Mutating a nanobody against a DUF5606 protein

The target is a DUF5606 domain-containing protein from Saprospirales.

Target sequence: MNIKDLVVVTGIPGIQRIAASRNNGMMVEDLDSGKVHFASIRKHQFSPLESISIYTDDSDAVELKAVLQSMLDNLEETPPVPPNSKPEDLRMYFSKILPNYDRDQVHVSDIKKLIRWFHFLNERGFLTAAADEEE

Starting nanobody sequence: QVQLVESGGGLVQPGGSLRLSCAASGFKFHRHAMTWVRQAPGKGPEWIATIILKDIKFYADSTKGRFTISRDNAKNTLYLQMTSLKPEDTALYYCARSPGLGPVDPGFDYRGPGTQVTVSS

Predicted starting complex, target first:
């Protein structure tokens, strides 16, 4: 799975590729069109996927990469529920993916985002093991 | 319990230098974007610099290349190296942590109490 150059930018839909950074913002590439746009730090927040963690119990956290891997590993037996599912269905799904997640800090809206990101990345081939074997 | 404690402020003459430190504890420091903000008397908060991971760095135009943000993930410490200080840099400087969950969780969820920087002859 190869997510180290990927970033989410507030106000820009989907997941982008980091093309370059500048003092006042980031050049990001749309993964579908290949077009590169400047996103200003004054208008946007940047969250490289590599920097994202999911809170667990005991005040600890796991990397997003590990959560996405768990979603892949369980795909046949426990496919993701639709993102617009009832809150209880979303929580039940996520309890199977990360049983020790912090239910007070990980909100339903976060689970919805994780499911959308999983589909976005999987559809574009970023979650295949062969793509990220050696970095 | 998340803690951020700034140090290294003080009184300095114009043209001088200071290195601010922000000691972090209670969270996985290396996984969070960290930011320096300053607030001068009678003004709102002013964003100064942000560092994401170890080397993605952003700066406000007001620093004009005089400030450098860095971090030491082994020591859980954020730094701001300030040079060529001016009286208008006089402010309370504080560090802030970006939220760790979700990419669209804007702003900062924790900040420190700050360290005072006073640039005066």
């Amino acid at each position: 799975m190869n997510i180290k150059d990927l970033v989410v930018v507030t106000g820009i839909p989907g997941i982008q590729r980091i093309a370059a950074s500048r003092n006042n913002g980031m050049m990001v590439e749309d993964l579908d069109s290949g077009k590169v746009h400047f996103a200003s730090i004054r208008k946007h927040q940047f969250s490289p996927l590599e920097s994202i963690s999911i809170y667990t119990d005991d005040s600890d956290a796991v990397e997003l990469k590990a959560v996405l891997q768990s979603m892949l590993d369980n795909l046949e037996e426990t496919p993701p529920v639709p993102p617009n599912s009832k809150p209880e269905d979303l929580r039940m799904y996520f309890s199977k993916i990360l049983p020790n997640y912090d239910r007070d800090q990980v909100h339903v809206s976060d689970i919805k985002k994780l499911i959308r990101w999983f589909h976005f990345l999987n559809e574009r081939g970023f979650l295949t093991a062969a793509a990220d074997e050696e970095e | 319990q998340v803690q951020l404690v700034e140090s290294g402020g003080g009184l300095v003459q114009p043209g001088g230098s200071l290195r601010l430190s922000c000691a972090a504890s209670g969270f996985k420091f290396h996984r969070h974007a960290m930011t320096w903000v300053r607030q001068a008397p009678g003004k709102g908060p002013e964003w100064i610099a942000t560092i994401i991971l170890k080397d993605i760095k952003f700066y406000a135009d007001s620093t004009k290349g005089r400030f450098t943000i860095s971090r030491d993930n082994a020591k859980n410490t954020l730094y701001l190296q300030m040079t060529s200080l001016k009286p208008e840099d006089t402010a309370l400087y504080y560090c802030a942590r970006s939220p760790g969950l979700g990419p669209v969780d804007p702003g900062f969820d924790y900040r420190g109490p700050g360290t005072q920087v006073t640039v005066s002859s």

All structures and binding effects here are predicted, not measured.

1. Design I56L/F58P/G102L takes the starting binder as its baseline. Binder Phe58 rests against target Asn23, Gly25, Met26, Ile41 and Phe46, while Ile56 and Gly102 only graze the target. When these mutations are introduced, predicted binding declines, and the baseline stays. No reliable pose emerges; proline may both remove aromatic packing and distort the backbone.

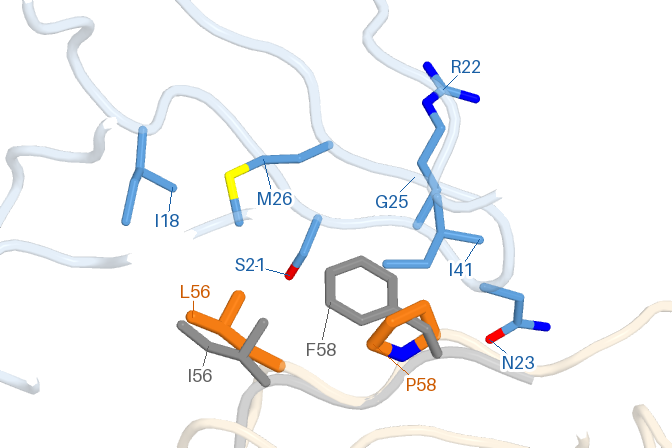
F58P and I56L laid onto the earlier pose near target Met26 and Ile41, with old side chains gray, new ones orange and target residues blue. These views use one predicted model apiece and draw its polar contacts as dashes; only those that persist from model to model count as bonds in the text.

2. In R31K/F58G/V104L/F108L, the binder replaces Phe58 and also Arg31, which hydrogen-bonds to target Ser53 and forms a salt bridge with Glu63. Its Val104 and Phe108 make little or no contact. The predicted effect is unfavorable, so the baseline stands. The binder cannot be placed confidently, plausibly because glycine leaves Phe58's packing surface bare.

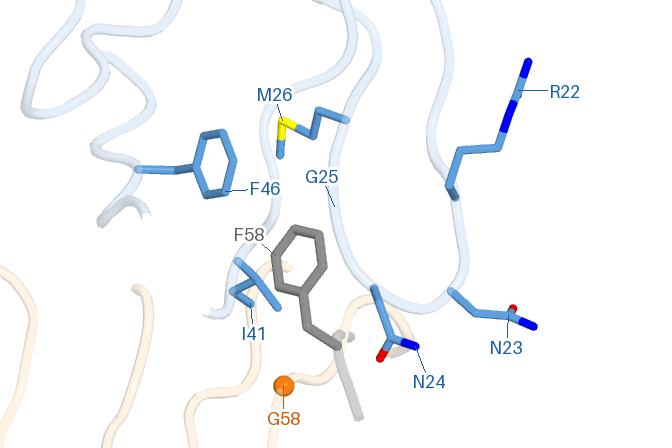
F58G near target Asn23, Met26, Ile41 and Phe46.

3. K28P/R31F replaces binder Lys28 and Arg31, the salt-bridge partners of target Asp60 and Glu63. Introduced into this binder, the pair is a predicted improvement and becomes the baseline. Pro28 now lies against target Tyr55, and Phe31 against target Ser53, Ala61 and Glu63. Packing may repay the lost ion pairs, which often contribute little when exposed to water.

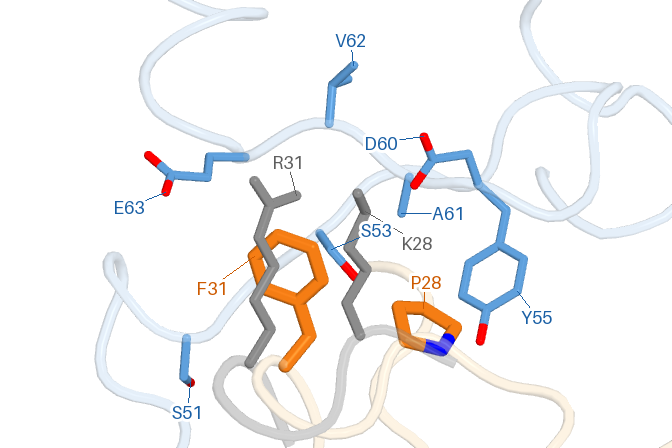
R31F and K28P with target Ser53, Tyr55, Asp60 and Glu63.

4. G100Q/G102N adds side chains to the binder's CDR3 loop, where Gly100 has no stable contact and Gly102 brushes target Ile52 and Asp110. In this variant, the modelled hold is stronger, and both mutations are kept. Gln100 hydrogen-bonds to the backbone of target Ser51 and Ser53, which may explain the gain; Asn102 only skims target Lys113.

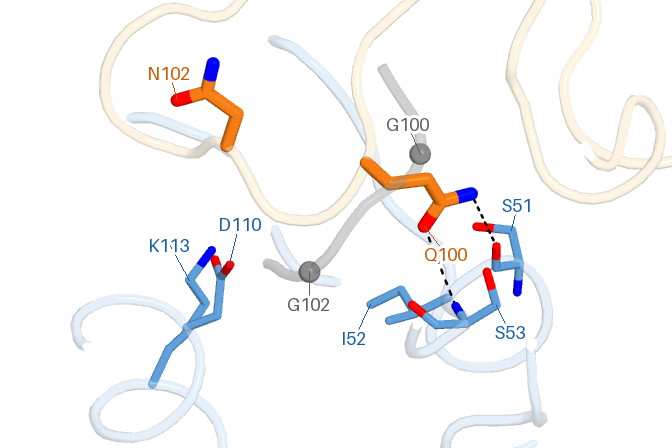
G100Q and G102N with target Ser51, Ser53 and Lys113.

5. L101W/D105G changes binder Leu101, which contacts target Ile52, Asp110 and Trp117 and makes a backbone hydrogen bond to Lys113. Binder Asp105 has no steady partner. The variant is expected to roughly keep the baseline's affinity and is not adopted. Trp101 reaches target Ile54 and Leu114 but loses the hydrogen bond, perhaps an even trade.

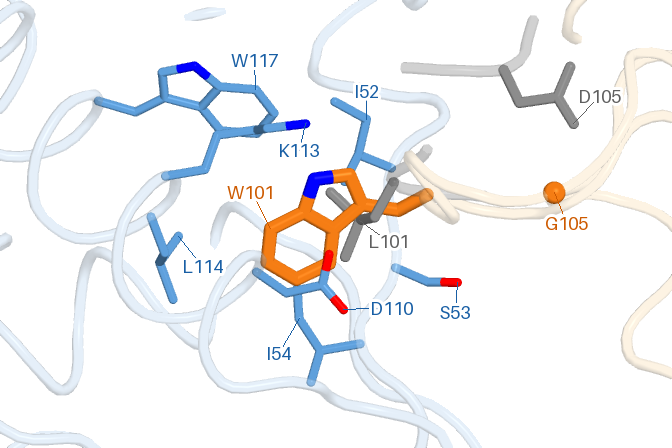
L101W and D105G with target Ile52, Ile54, Leu114 and Trp117.

6. H30R/L101W pairs the same Leu101 replacement with a mutation of binder His30, which lacks steady contact. For this variant, predicted affinity rises, making it the baseline. Arg30 forms a salt bridge with target Asp60, Trp101 meets target Ile52, Lys113 and Trp117, and binder Pro99 gains a backbone hydrogen bond to target Gln45. Design 5 suggests that Arg30 matters, without isolating it.

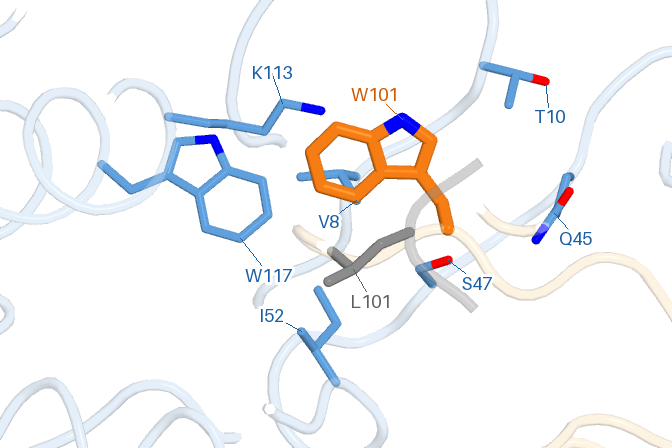
L101W near target Ile52, Lys113 and Trp117, with the old binder laid onto the new pose.

7. R30S/F58L/V104N alters the binder's salt-bridging Arg30, well-packed Phe58 and noncontacting Val104. When these mutations enter the baseline, predicted binding declines sharply, and they are dropped. There is no dependable pose. Serine lacks the charge to pair with target Asp60, and leucine may cover less surface than a ring.

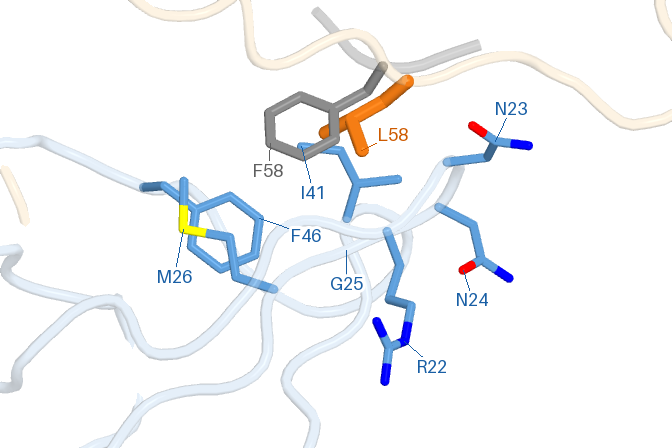
F58L near target Gly25, Met26, Ile41 and Phe46.

8. I52M/W101L changes binder Ile52, which sits against target Phe46 and Pro48, and removes the tryptophan beside target Trp117. The computed effect is strongly unfavorable, leaving the baseline unchanged. No trustworthy pose results. Because earlier baselines tolerate Leu101, suspicion falls on methionine, which may fit less well than branched isoleucine.

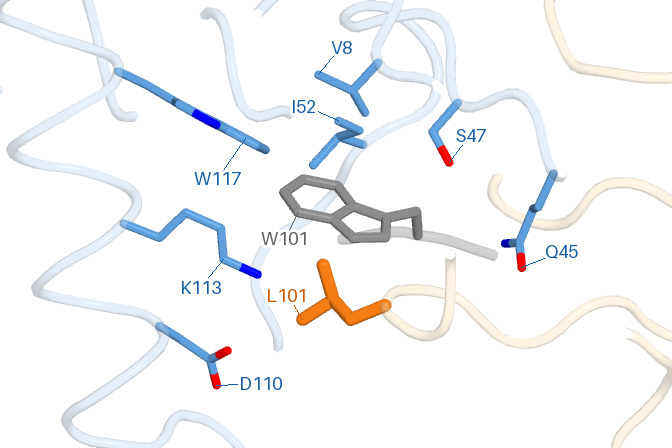
W101L laid onto the earlier pose near target Ile52, Lys113 and Trp117.

9. I56Q/F58Y/Y59N/Q100H changes binder Phe58 with its neighbors Ile56, resting on target Met26, and Tyr59, hydrogen-bonded backbone to backbone with target Asn23. Binder Gln100 now only grazes the target. Introduced together, these mutations are a large predicted setback and are discarded. The pose is uncertain, but added polarity may suit the hydrophobic patch around Met26 poorly.

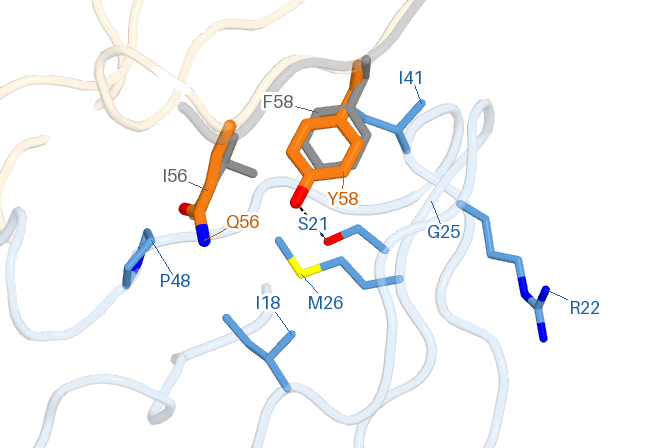
F58Y and I56Q near target Met26, Ile41 and Pro48.

10. K57R/S98G/P103S changes binder Lys57, which brushes target Arg22, and binder Ser98 and Pro103, which lack stable contacts. In this variant, the predicted hold is stronger, giving a new baseline. The new residues make little or no contact, but binder Pro99 and Gln100 gain interactions with target Gln45, and Trp101 hydrogen-bonds to the backbone of target Ser53. The benefit may be indirect, through CDR3's shape.

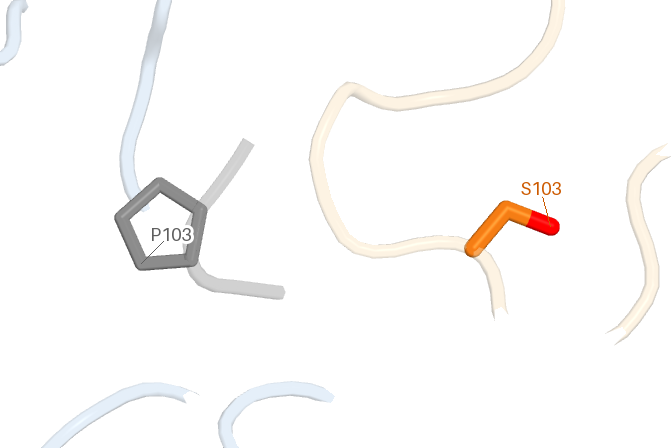
P103S, with the old binder laid onto the new pose and no target residue close enough to draw.

11. H32Y/Y59F/D105G/F108Y changes binder His32 and Tyr59, hydrogen-bonded to target Tyr55 and Asn23 respectively, plus the binder's noncontacting Asp105 and Phe108. The variant is expected to gain affinity and becomes the baseline. Tyr32 and Phe59 preserve those bonds, the other new residues remain without partners, and binder Pro99 loses its hydrogen bond to target Gln45. These contacts do not explain the gain.

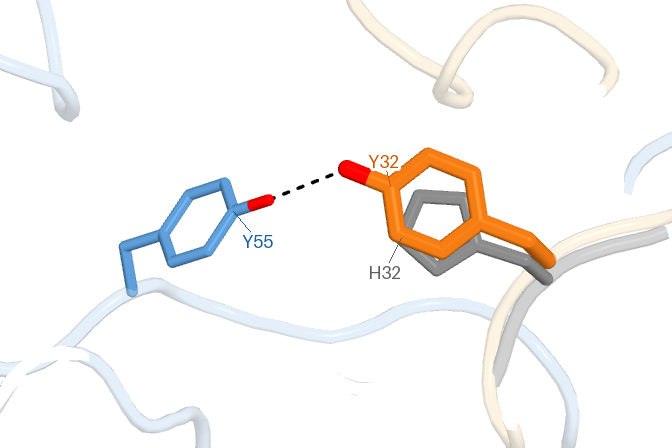
H32Y beside target Tyr55.

12. R30K/F59M/N102F changes binder Arg30, bonded to target Asp60 and Ala61; Phe59, bonded to target Asn23; and Asn102, now hydrogen-bonded to target Asp110. For this variant, predicted affinity falls steeply, and the baseline stays. Met59 keeps the backbone bond, but Lys30 disengages. Phe102 packs against target Ile54, Asp110 and Lys113 without hydrogen bonding. Lost polar bonds probably contribute, as may lost packing at target Met26.

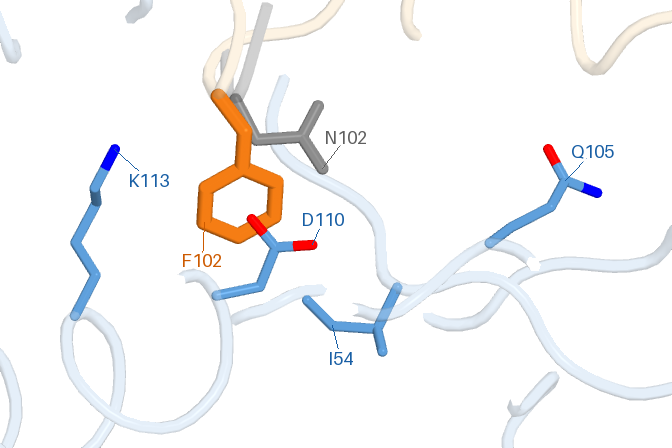
N102F with target Ile54, Asp110 and Lys113.

13. F31Y/N102D alters binder Phe31, lying on target Ser53, Ala61 and Glu63, and binder Asn102, the partner of target Asp110. When the pair is introduced, modelled binding declines greatly, and neither is kept. Tyr31 retains the packing, but Asp102 puts a negative charge beside Asp110, and binder Arg30 loses its salt bridge. Charge repulsion is a likely cause.

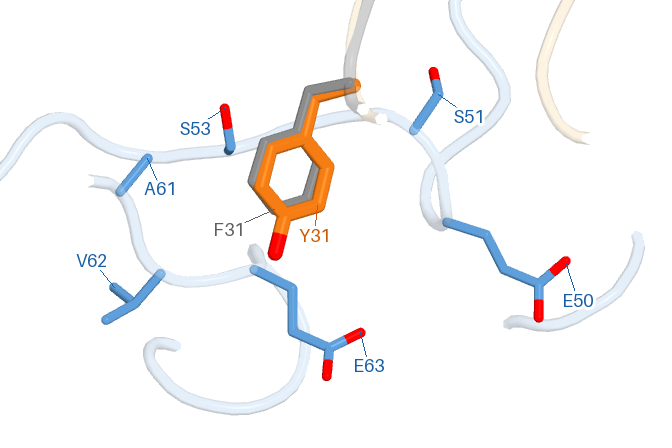
F31Y with target Ser53, Ala61 and Glu63.

14. Y32F/L53M/F59E/S103I changes binder Tyr32 and Phe59, bonded to target Tyr55 and Asn23; Leu53, against target Pro48, Glu50 and Ser51; and Ser103, grazing target Gln45. The predicted effect is strongly unfavorable, so the baseline remains. Glu59 keeps the backbone bond and Ile103 meets Gln45, but the pose shifts. Met53 leaves Pro48, binder Phe32 and Pro28 leave Tyr55, and binder Ile56 and Gln100 also lose contacts. Removing Tyr32's hydroxyl may help unseat the binder.

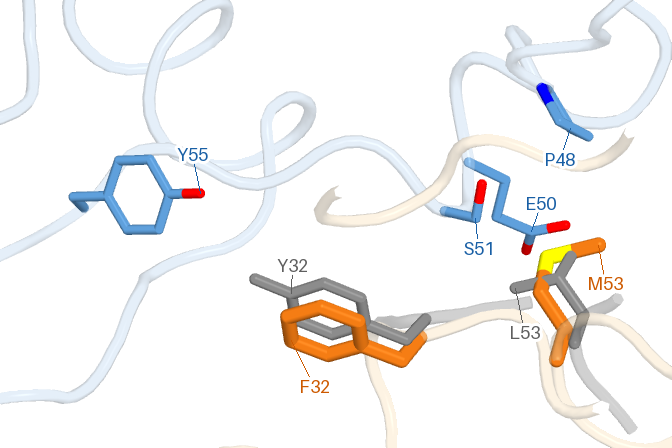
L53M and Y32F with target Pro48, Glu50, Ser51 and Tyr55.

15. F31W/L53S enlarges binder Phe31, beside target Ala61, and shortens binder Leu53, beside target Pro48. Introduced into this binder, the pair is a predicted setback and is not retained. Trp31 trades Ala61 for target Ser51, binder Ser53 has no steady contact, and Arg30's salt bridge disappears. Binder Ile56 picks up Pro48, apparently too little to replace the leucine's packing.

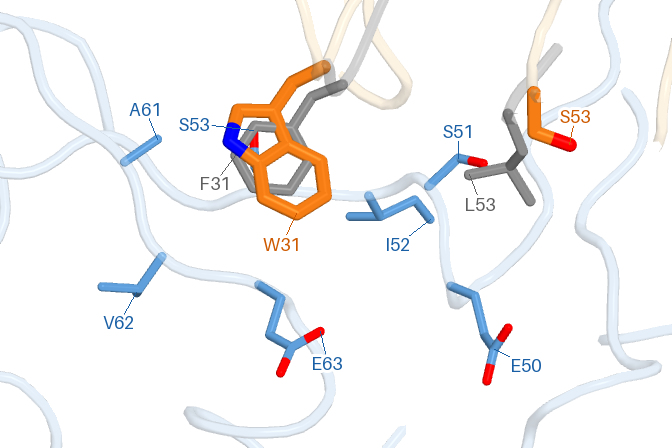
F31W and L53S with target Glu50, Ser51, Ser53 and Glu63.

The best overall is design 11, predicted to bind far better than the start. It accumulates the mutations of designs 3, 4, 6, 10 and 11.

Final sequence: QVQLVESGGGLVQPGGSLRLSCAASGFPFRFYAMTWVRQAPGKGPEWIATIILKDIRFFADSTKGRFTISRDNAKNTLYLQMTSLKPEDTALYYCARGPQWNSVGPGYDYRGPGTQVTVSS

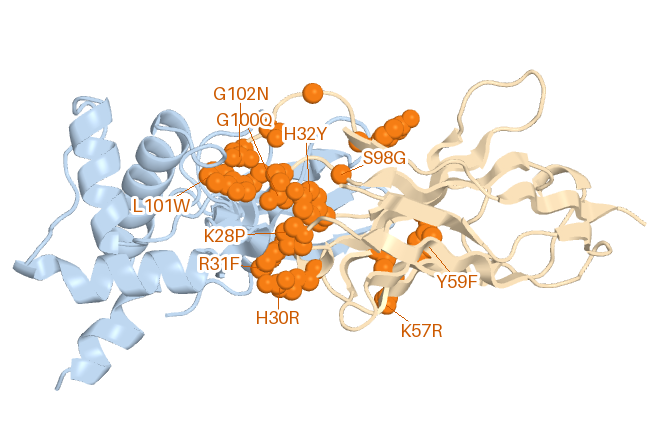
The final complex, with the target pale blue, the binder pale orange and side chains differing from the start as orange spheres.

The predictions favor hydrophobic packing supported by specific polar bonds. In CDR2, that means Phe58 and Ile56 on the patch around target Met26, and branched Ile52 and Leu53 on target Pro48, with framework Trp47 against target Ile41. Binder position 59 bonds through its backbone and keeps that bond with several side chains. In CDR1, the predictions favor Pro28 and Phe31 for packing, arginine at 30 for target Asp60, and a hydrogen-bonding ring at 32 for target Tyr55. In CDR3, they favor Pro99 and Gln100 at target Gln45, a large hydrophobic residue at 101 beside target Trp117, and a neutral amide at 102 facing target Asp110.

They disfavor replacing binder Phe58, putting methionine at 52, shrinking 53, removing the hydrogen bond at 32, or making 102 acidic or bulky and nonpolar. Each preference is an inference, since every design combines several mutations.